The starting design is a 120-residue nanobody that sits against the helices and strands of a DUF4288 domain-containing protein from Bacillales, with CDR3 at the centre of the interface. All structures and binding effects described here are computed predictions, and none has been measured.

Target sequence: MKFYYEFRENEYYALVVVSVEDNDLYTKSHVKAAELYLECVGGESVAGILEEAHPILITEELAFLRVAQDKSAHDICVGDLLKQFQASTDVVLLIDGSLL

Starting nanobody: QVQLQESGGGLVQPGGSLRLSCAASGFTFSNYFMSWVRQAPGEGREWVSSINPKGGLGFYAKSVKGRFTIARDNVKNTLYLLMDSLKSDDTAVYYCAKGLSMLPGHLSSWGQGTQVTVSS

Folding the sequences together gives this model.
Amino acid sequence: MKFYYEFRENEYYALVVVSVEDNDLYTKSHVKAAELYLECVGGESVAGILEEAHPILITEELAFLRVAQDKSAHDICVGDLLKQFQASTDVVLLIDGSLL
Amino acid sequence: QVQLQESGGGLVQPGGSLRLSCAASGFTFSNYFMSWVRQAPGEGREWVSSINPKGGLGFYAKSVKGRFTIARDNVKNTLYLLMDSLKSDDTAVYYCAKGLSMLPGHLSSWGQGTQVTVSS
């Protein structure tokens, strides 16, 4: 099952998608999202990232809206963008503009 | 240190084919989207194609869709671009780039580039 997390209030914004396999999904999913944030965006530790701010669980529909509204999405046709979005898991979907 | 080294460019006639390669090191290659971008003389950089971390799905700029194929080998840490039905408009320096997200404009590191020239 996929979970979409926004890191809105950490030093750098990110939107990530992660998959977890069992029914204890909230506890595992937000930790997994912070692990991905640490690897791809930055920070000192998973604990430090989560202590700084809680990632916000959002719907798949809102996550796609965020992706589709980014300037960089204009180079991709909407059908291909949706297909790539739906195929994505355990990745960063959007990253803070200051890191670009 | 992230390092990206492109190769496989050259001179080719219209309708011809080339395969570009990019050797990657200095990061966990299989964790990142990877992209090809190109720059024609006197123009800005243009996104060409990107591929997801696992390599199962590529996506393409409208100008190359149906003619180009992006692929990756996560064992050899190598990105590929298979270019078919080449046109003069495809003449450019082609760069390999590391992605920061699924989006083509979210790129952080670039190679030196490889020249592709399509002319009769």

Residues are numbered sequentially along each chain, not by an antibody scheme. In CDR3, Ser101 and Met102 hydrogen-bond to the backbone of a target strand, at Leu93 and Val92 respectively. Met102 also lies against target Val67 and Phe85, Leu103 meets target Ala73 and Leu94, and His106 bonds to target Asp70. Around this core, Asn31 and Tyr32 in CDR1 bond to target Glu39, Leu57 and Phe59 in CDR2 rest on target Gln84, and framework Lys65 pairs with target Asp80. This design is the first lead.

Problem: Categorise L100V/L103F as affinity-enhancing, affinity-reducing or affinity-neutral.

Solution: Strongly affinity-reducing, by prediction. Binder Val100 keeps leucine's contact with target Ile95. Phe103 reaches further than leucine, adding target Val67, Ile76 and Leu81, while binder Ser101 loses its contacts with target Val92 and Leu93. The rigid ring may gain its reach by displacing the loop, though the valine could share the blame.

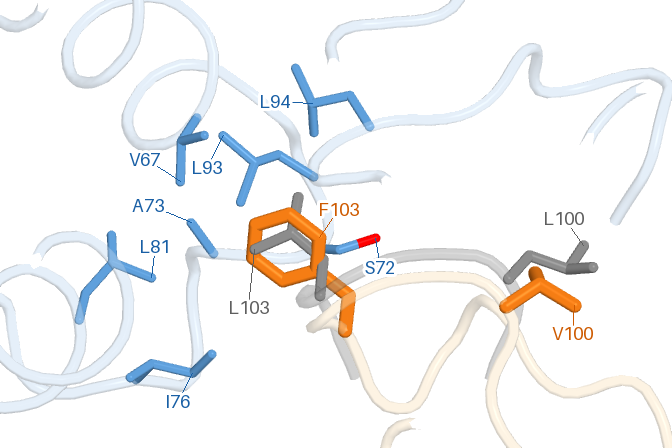
L103F and L100V are shown with target residues including Val67, Ile76 and Leu81, with old side chains in gray, new ones in orange and the target in blue. These views use one predicted model apiece and draw its polar contacts as dashes; the description keeps to bonds found in a majority of the models.

Problem: Does Y32N/S101L favour binding or disfavour it?

Solution: It heavily disfavours predicted binding. The mutant cannot be placed reliably on the target, so its contacts are unknown. In the lead, Tyr32 touches target Glu39 and Cys40, and Ser101 sits close against the strand. Leucine lacks serine's hydroxyl and is plausibly too large for that space.

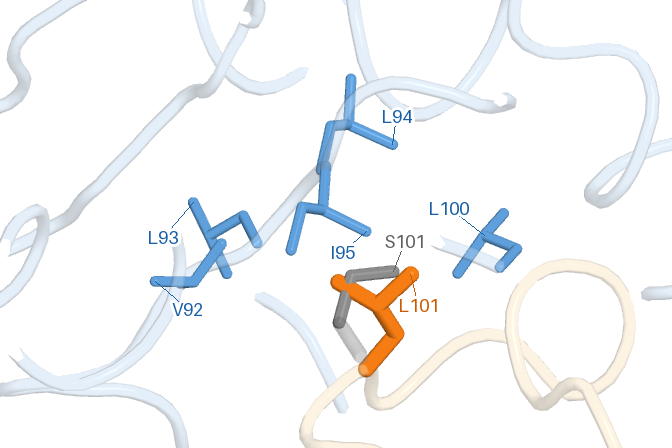
S101L is shown beside the target strand from Val92 to Ile95.

Problem: Hypothetically, would N31H/P104H make this nanobody worse at binding or better?

Solution: Worse, as modelled. Binder His104 keeps proline's contact with target Ile76 and adds hydrogen bonds to Asp75 and the Ser72 backbone. However, His31 only grazes target Glu39, to which asparagine bonds, and binder Leu57 loses its backbone bond to target Gln84. The new bonds apparently do not repay these losses, or perhaps the loss of proline's rigidity.

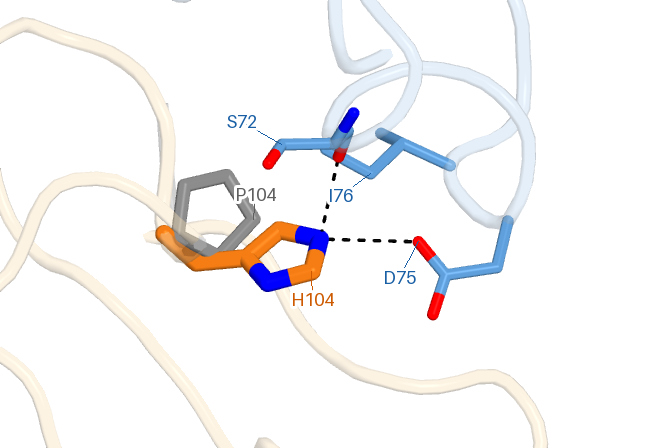
P104H is shown with target Ser72, Asp75 and Ile76.

Problem: Estimate whether N52D/G99L improves, impairs or maintains binding.

Solution: It is predicted to improve binding, and this mutant becomes the current lead. Direct contacts do not explain why: binder Asp52, like asparagine, only brushes the target, and position 99 has no lasting contact before or after. Elsewhere, binder Thr28 gains a hydrogen bond to target Glu39, and Met102 gains a backbone bond to target Leu93 as Ser101 loses its own bond there. The substitutions may act indirectly, through loop shape.

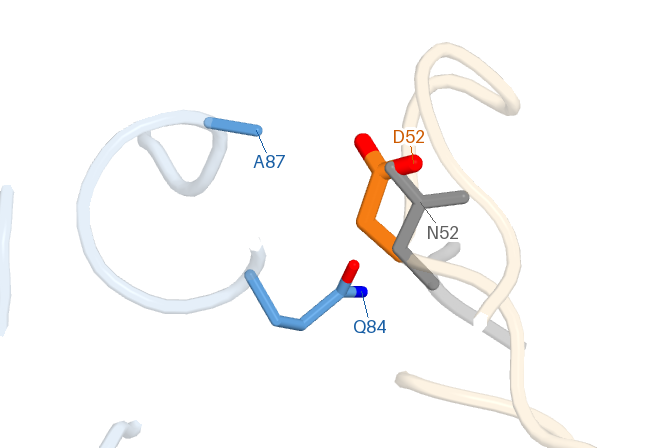
N52D is shown near target Gln84 and Ala87.

Problem: Determine whether binding rises after G58K/S101R.

Solution: No, predicted binding falls steeply, and no trustworthy arrangement of the complex emerges. In the current lead, Gly58 skims target Gln84 and Ser101 rests on target Leu94. Both become long and positively charged, and arginine in particular seems hard to fit against a hydrophobic strand.

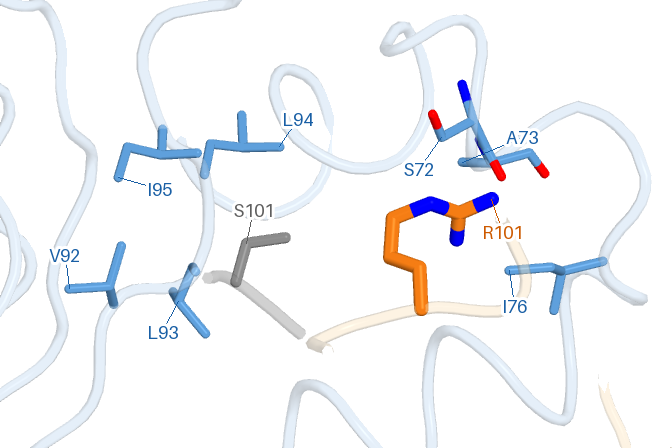
S101R is overlaid on the earlier design's pose, near target Ser72, Ile76 and Val92 to Ile95.

Problem: How does binding shift, if at all, with L57D/L103M?

Solution: It shifts upward in the prediction, and both substitutions join the current lead. Binder Met103 keeps target Asp70, Ala73 and Leu94, leaves Ser72, and extends to Val67 and Leu81. Phenylalanine also reaches those two, so methionine's advantage may be a slim, flexible chain that gets there with less strain. Asp57 gives up leucine's contacts with target Lys83, Gln84 and Ala87, which suggests that they are dispensable.

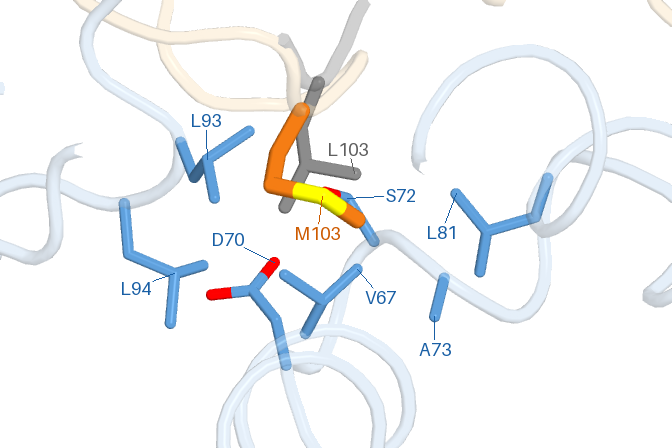
L103M is shown among target Val67, Asp70, Ala73, Leu81 and Leu94.

Problem: Is G55S/L107I affinity-enhancing, affinity-reducing or affinity-neutral?

Solution: Affinity-enhancing, as computed, so both substitutions are carried forward. Binder position 55 stays clear of the target, and Ile107 only grazes target Leu100, as leucine does. The differences appear elsewhere: binder Asn31 and Tyr32 settle against target Cys40, and Asp52 hydrogen-bonds to target Gln84. A subtle reseating of the loops is plausible, but neither substitution can be credited alone.

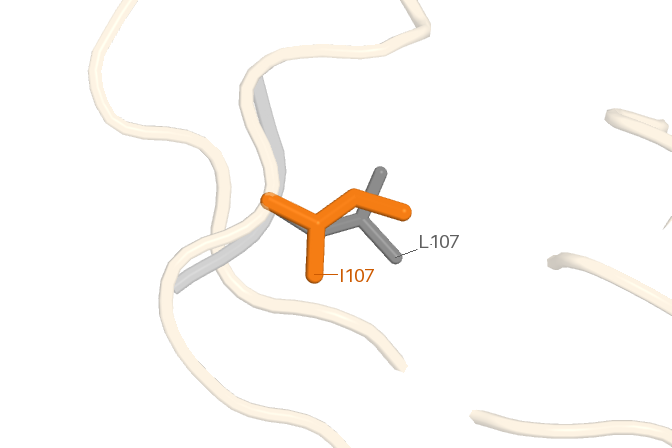
L107I is shown with no target residue close enough to draw.

Problem: Does D52N/M103G favour binding or disfavour it?

Solution: It is expected to disfavour binding greatly. Glycine removes the binder side chain that spans target Val67, Asp70, Ala73, Leu81 and Leu94, leaving only faint contact with Ser72 and Leu93. Binder Asn52 bonds to target Ser88 in place of Gln84. That is an exchange of one bond for another, so the lost hydrophobic packing is the likelier cause.

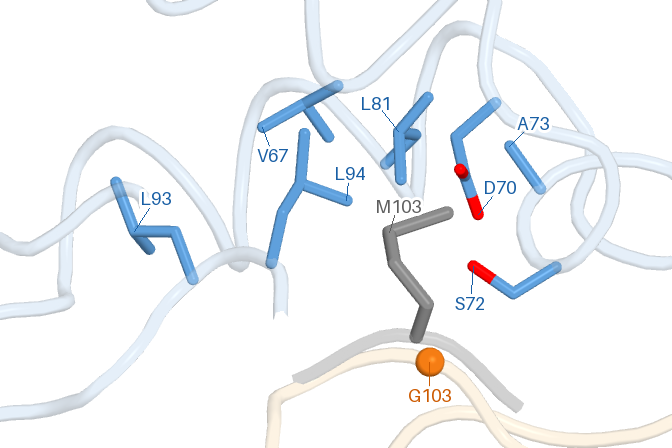
M103G is shown with target Val67, Ala73, Leu81 and Leu94.

Problem: Would N31Y/L100H make this nanobody worse at binding or better?

Solution: Worse, according to the prediction. Binder His100 retains leucine's contacts with target Ile95, Leu99 and Leu100, and adds a hydrogen bond to the target's Leu99 backbone. Tyr31 leans on target Glu39 instead of Cys40, and binder Ser101 loses target Ile95. One bond may not offset the cost of placing a polar ring among aliphatic side chains.

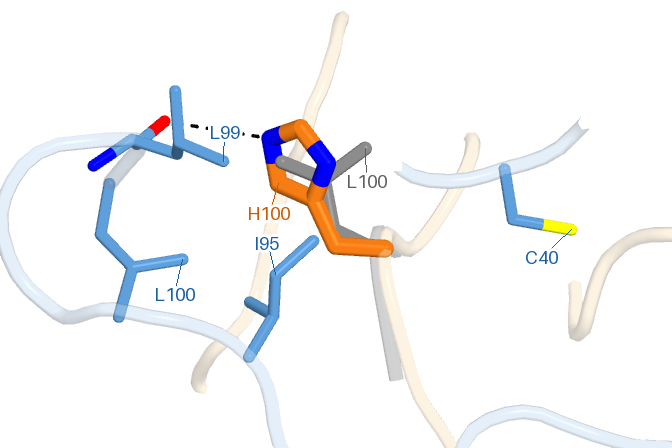
L100H is shown with target Cys40, Ile95, Leu99 and Leu100.

Problem: Estimate whether Y32K/L100Y improves, impairs or maintains binding.

Solution: It is expected to impair binding, despite new salt bridges from binder Lys32 to target Glu39 and from binder Lys54 to target Asp90. Tyr100 keeps leucine's partners, but binder positions 31 and 32 leave target Cys40, and Ser101 again loses target Ile95. Surface charge pairs compete with water and may be worth less than this packing.

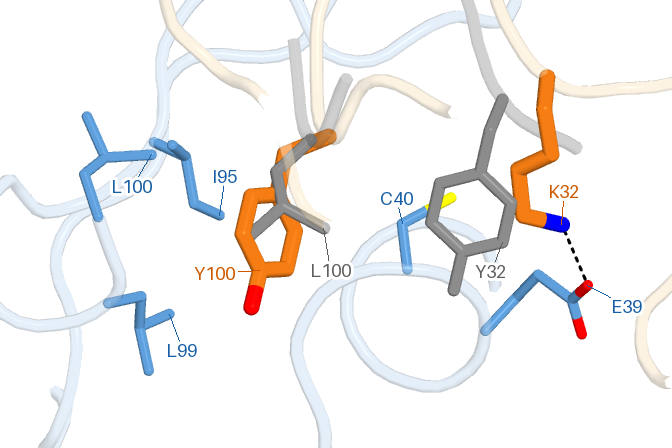
L100Y and Y32K are shown with target Glu39, Cys40, Ile95, Leu99 and Leu100.

Problem: Determine whether binding rises after F59I/G105E.

Solution: No, computed binding falls sharply. Binder Ile59 still touches target Ile76 and Gln84 and adds Asp80, though without a broad aromatic face. Glu105 rests on target Ser72 but lacks the backbone bond that glycine makes there, and binder Asp52 loses its bond to target Gln84. Glycine may permit a backbone turn that glutamate resists.

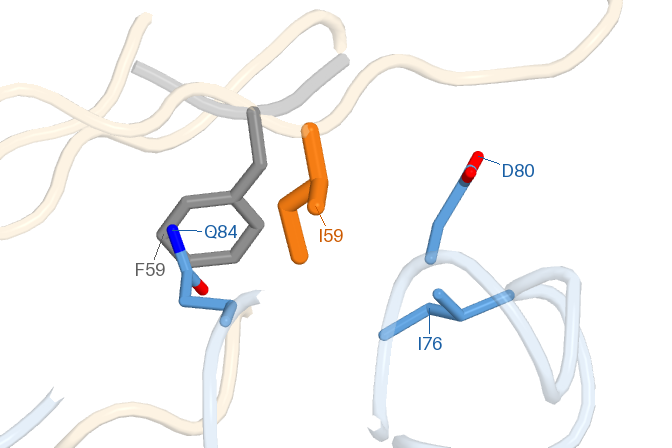
F59I is shown with target Ile76, Asp80 and Gln84.

Problem: Can you tell how binding shifts, if at all, with D57Y/S101Y?

Solution: It shifts far downward in the prediction, and the mutant's position on the target is uncertain. In the current lead, Asp57 hardly meets the target, whereas Ser101 lies along target Val92 to Ile95 and once more bonds to the Leu93 backbone. Mutants with leucine, arginine and tyrosine here fare alike despite different companion substitutions, which points to crowding at position 101.

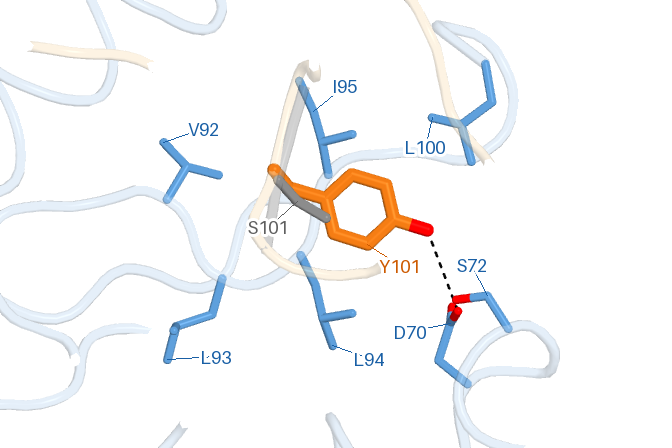
S101Y is shown with target Asp70, Ser72 and Val92 to Ile95.

Problem: Categorise D52N/I107V as affinity-enhancing, affinity-reducing or affinity-neutral.

Solution: About affinity-neutral, as modelled, and the current lead stays. Binder Asn52 again bonds to target Ser88 rather than Gln84, and Val107, like isoleucine, only brushes target Leu100. This tolerance supports the inference that glycine causes most of the damage in D52N/M103G.

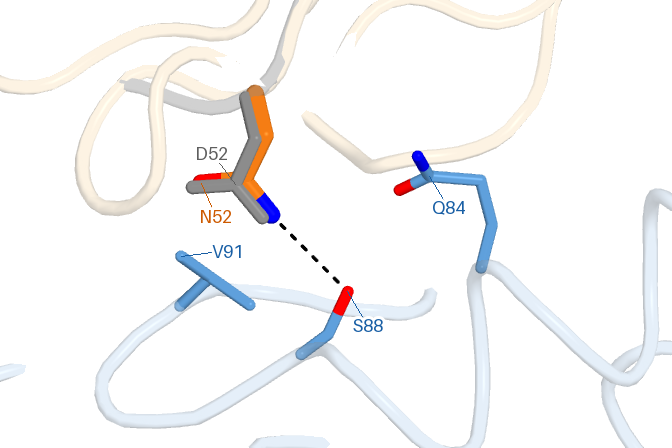
D52N is shown with target Gln84, Ser88 and Val91.

Problem: Does D52G/S101G favour binding or disfavour it?

Solution: It strongly disfavours modelled binding. Binder Gly52 loses the bond to target Gln84, and Gly101 loses both serine's close fit on the strand and its bond to target Leu93. Binder Met102 picks up a backbone bond to that residue, but Met103 slips off target Leu94. Small size alone seems insufficient at 101, although two new glycines may also loosen the loops.

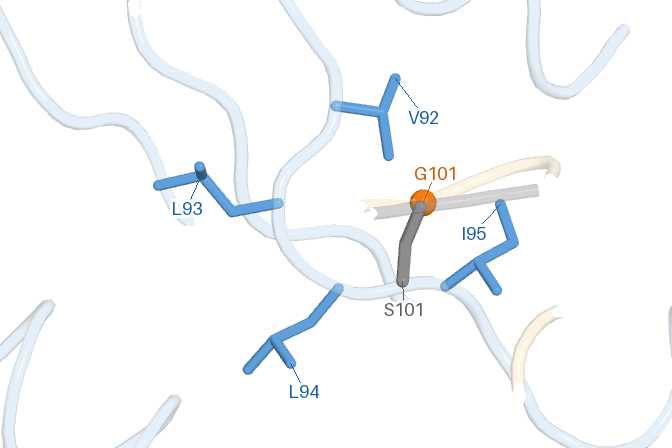
S101G is shown beside target Val92, Leu93, Leu94 and Ile95.

Problem: Hypothetically, would F33I/M103V make binding worse or better?

Solution: Much worse, by prediction, with no dependable bound structure to inspect. In the current lead, Phe33 covers target Val91 and Met103 reaches target Val67 and Leu81. Valine is probably too short to match that reach, and losing the ring at 33 may add to the cost.

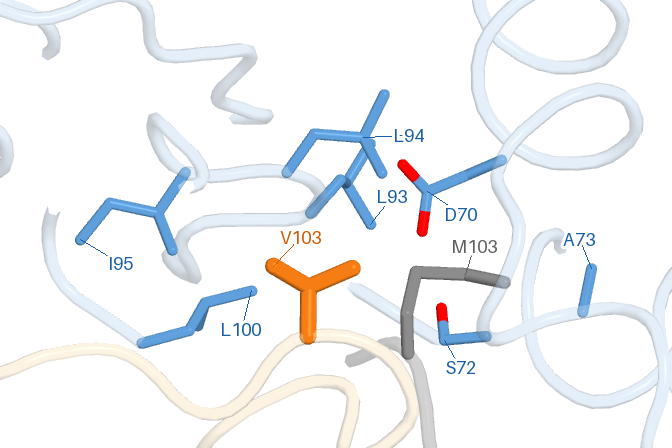
M103V is shown with target Asp70, Ser72, Ala73 and Leu94.

Problem: Estimate whether D57F/M103L improves, impairs or maintains binding.

Solution: It is predicted to impair binding severely. Binder Phe57 lies against target Lys83, Gln84 and Ala87, where aspartate makes little contact, while Leu103 returns to target Ser72 and gives up Val67 and Leu81. This roughly reverses L57D/L103M and suggests that reach at 103 outweighs packing at 57, though a preference for aspartate at 57 could also contribute.

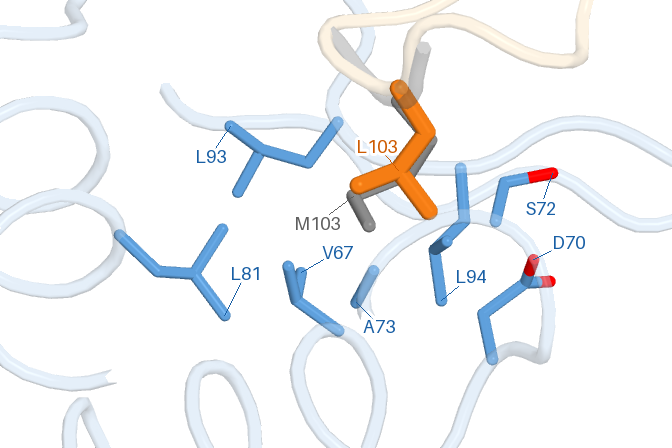
M103L is shown with target Val67, Ser72, Leu81 and Leu94.

The best design overall carries N52D/G55S/L57D/G99L/L103M/L107I. Its predicted binding is far better than that of the starting nanobody, and its interface is modelled with confidence.

Final nanobody: QVQLQESGGGLVQPGGSLRLSCAASGFTFSNYFMSWVRQAPGEGREWVSSIDPKSGDGFYAKSVKGRFTIARDNVKNTLYLLMDSLKSDDTAVYYCAKLLSMMPGHISSWGQGTQVTVSS

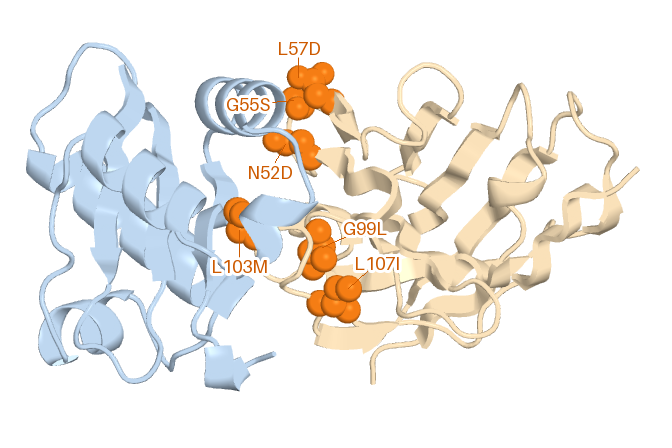
The whole final complex is shown with the target in pale blue, the binder in pale orange and side chains that differ from the start as orange spheres.

Against this target, the predictions favour a CDR3 fitted closely to the strand from Val92 to Ile95 and the neighbouring helical residues. Because substitutions come in pairs, preferences at single positions are inferences. Binder position 101 appears to need the small size and hydroxyl of serine, and 103 a long, flexible hydrophobic chain, with methionine reaching target Val67 and Leu81. Leucine is favoured at 100, proline at 104 and glycine at 105. Binder Met102 and His106 make central contacts, but no mutant tests them.

Around that core, the predictions favour keeping binder Asn31 and Tyr32 against target Cys40, Phe33 on target Val91, and Phe59 on target Ile76 and Gln84. Binder position 52 accepts aspartate or asparagine, 57 need not grip the target, and residues with little direct contact are worth varying. The predictions argue against bulk or glycine at 101, short or branched side chains or a rigid ring at 103, and trading established contacts for extra hydrogen bonds or salt bridges.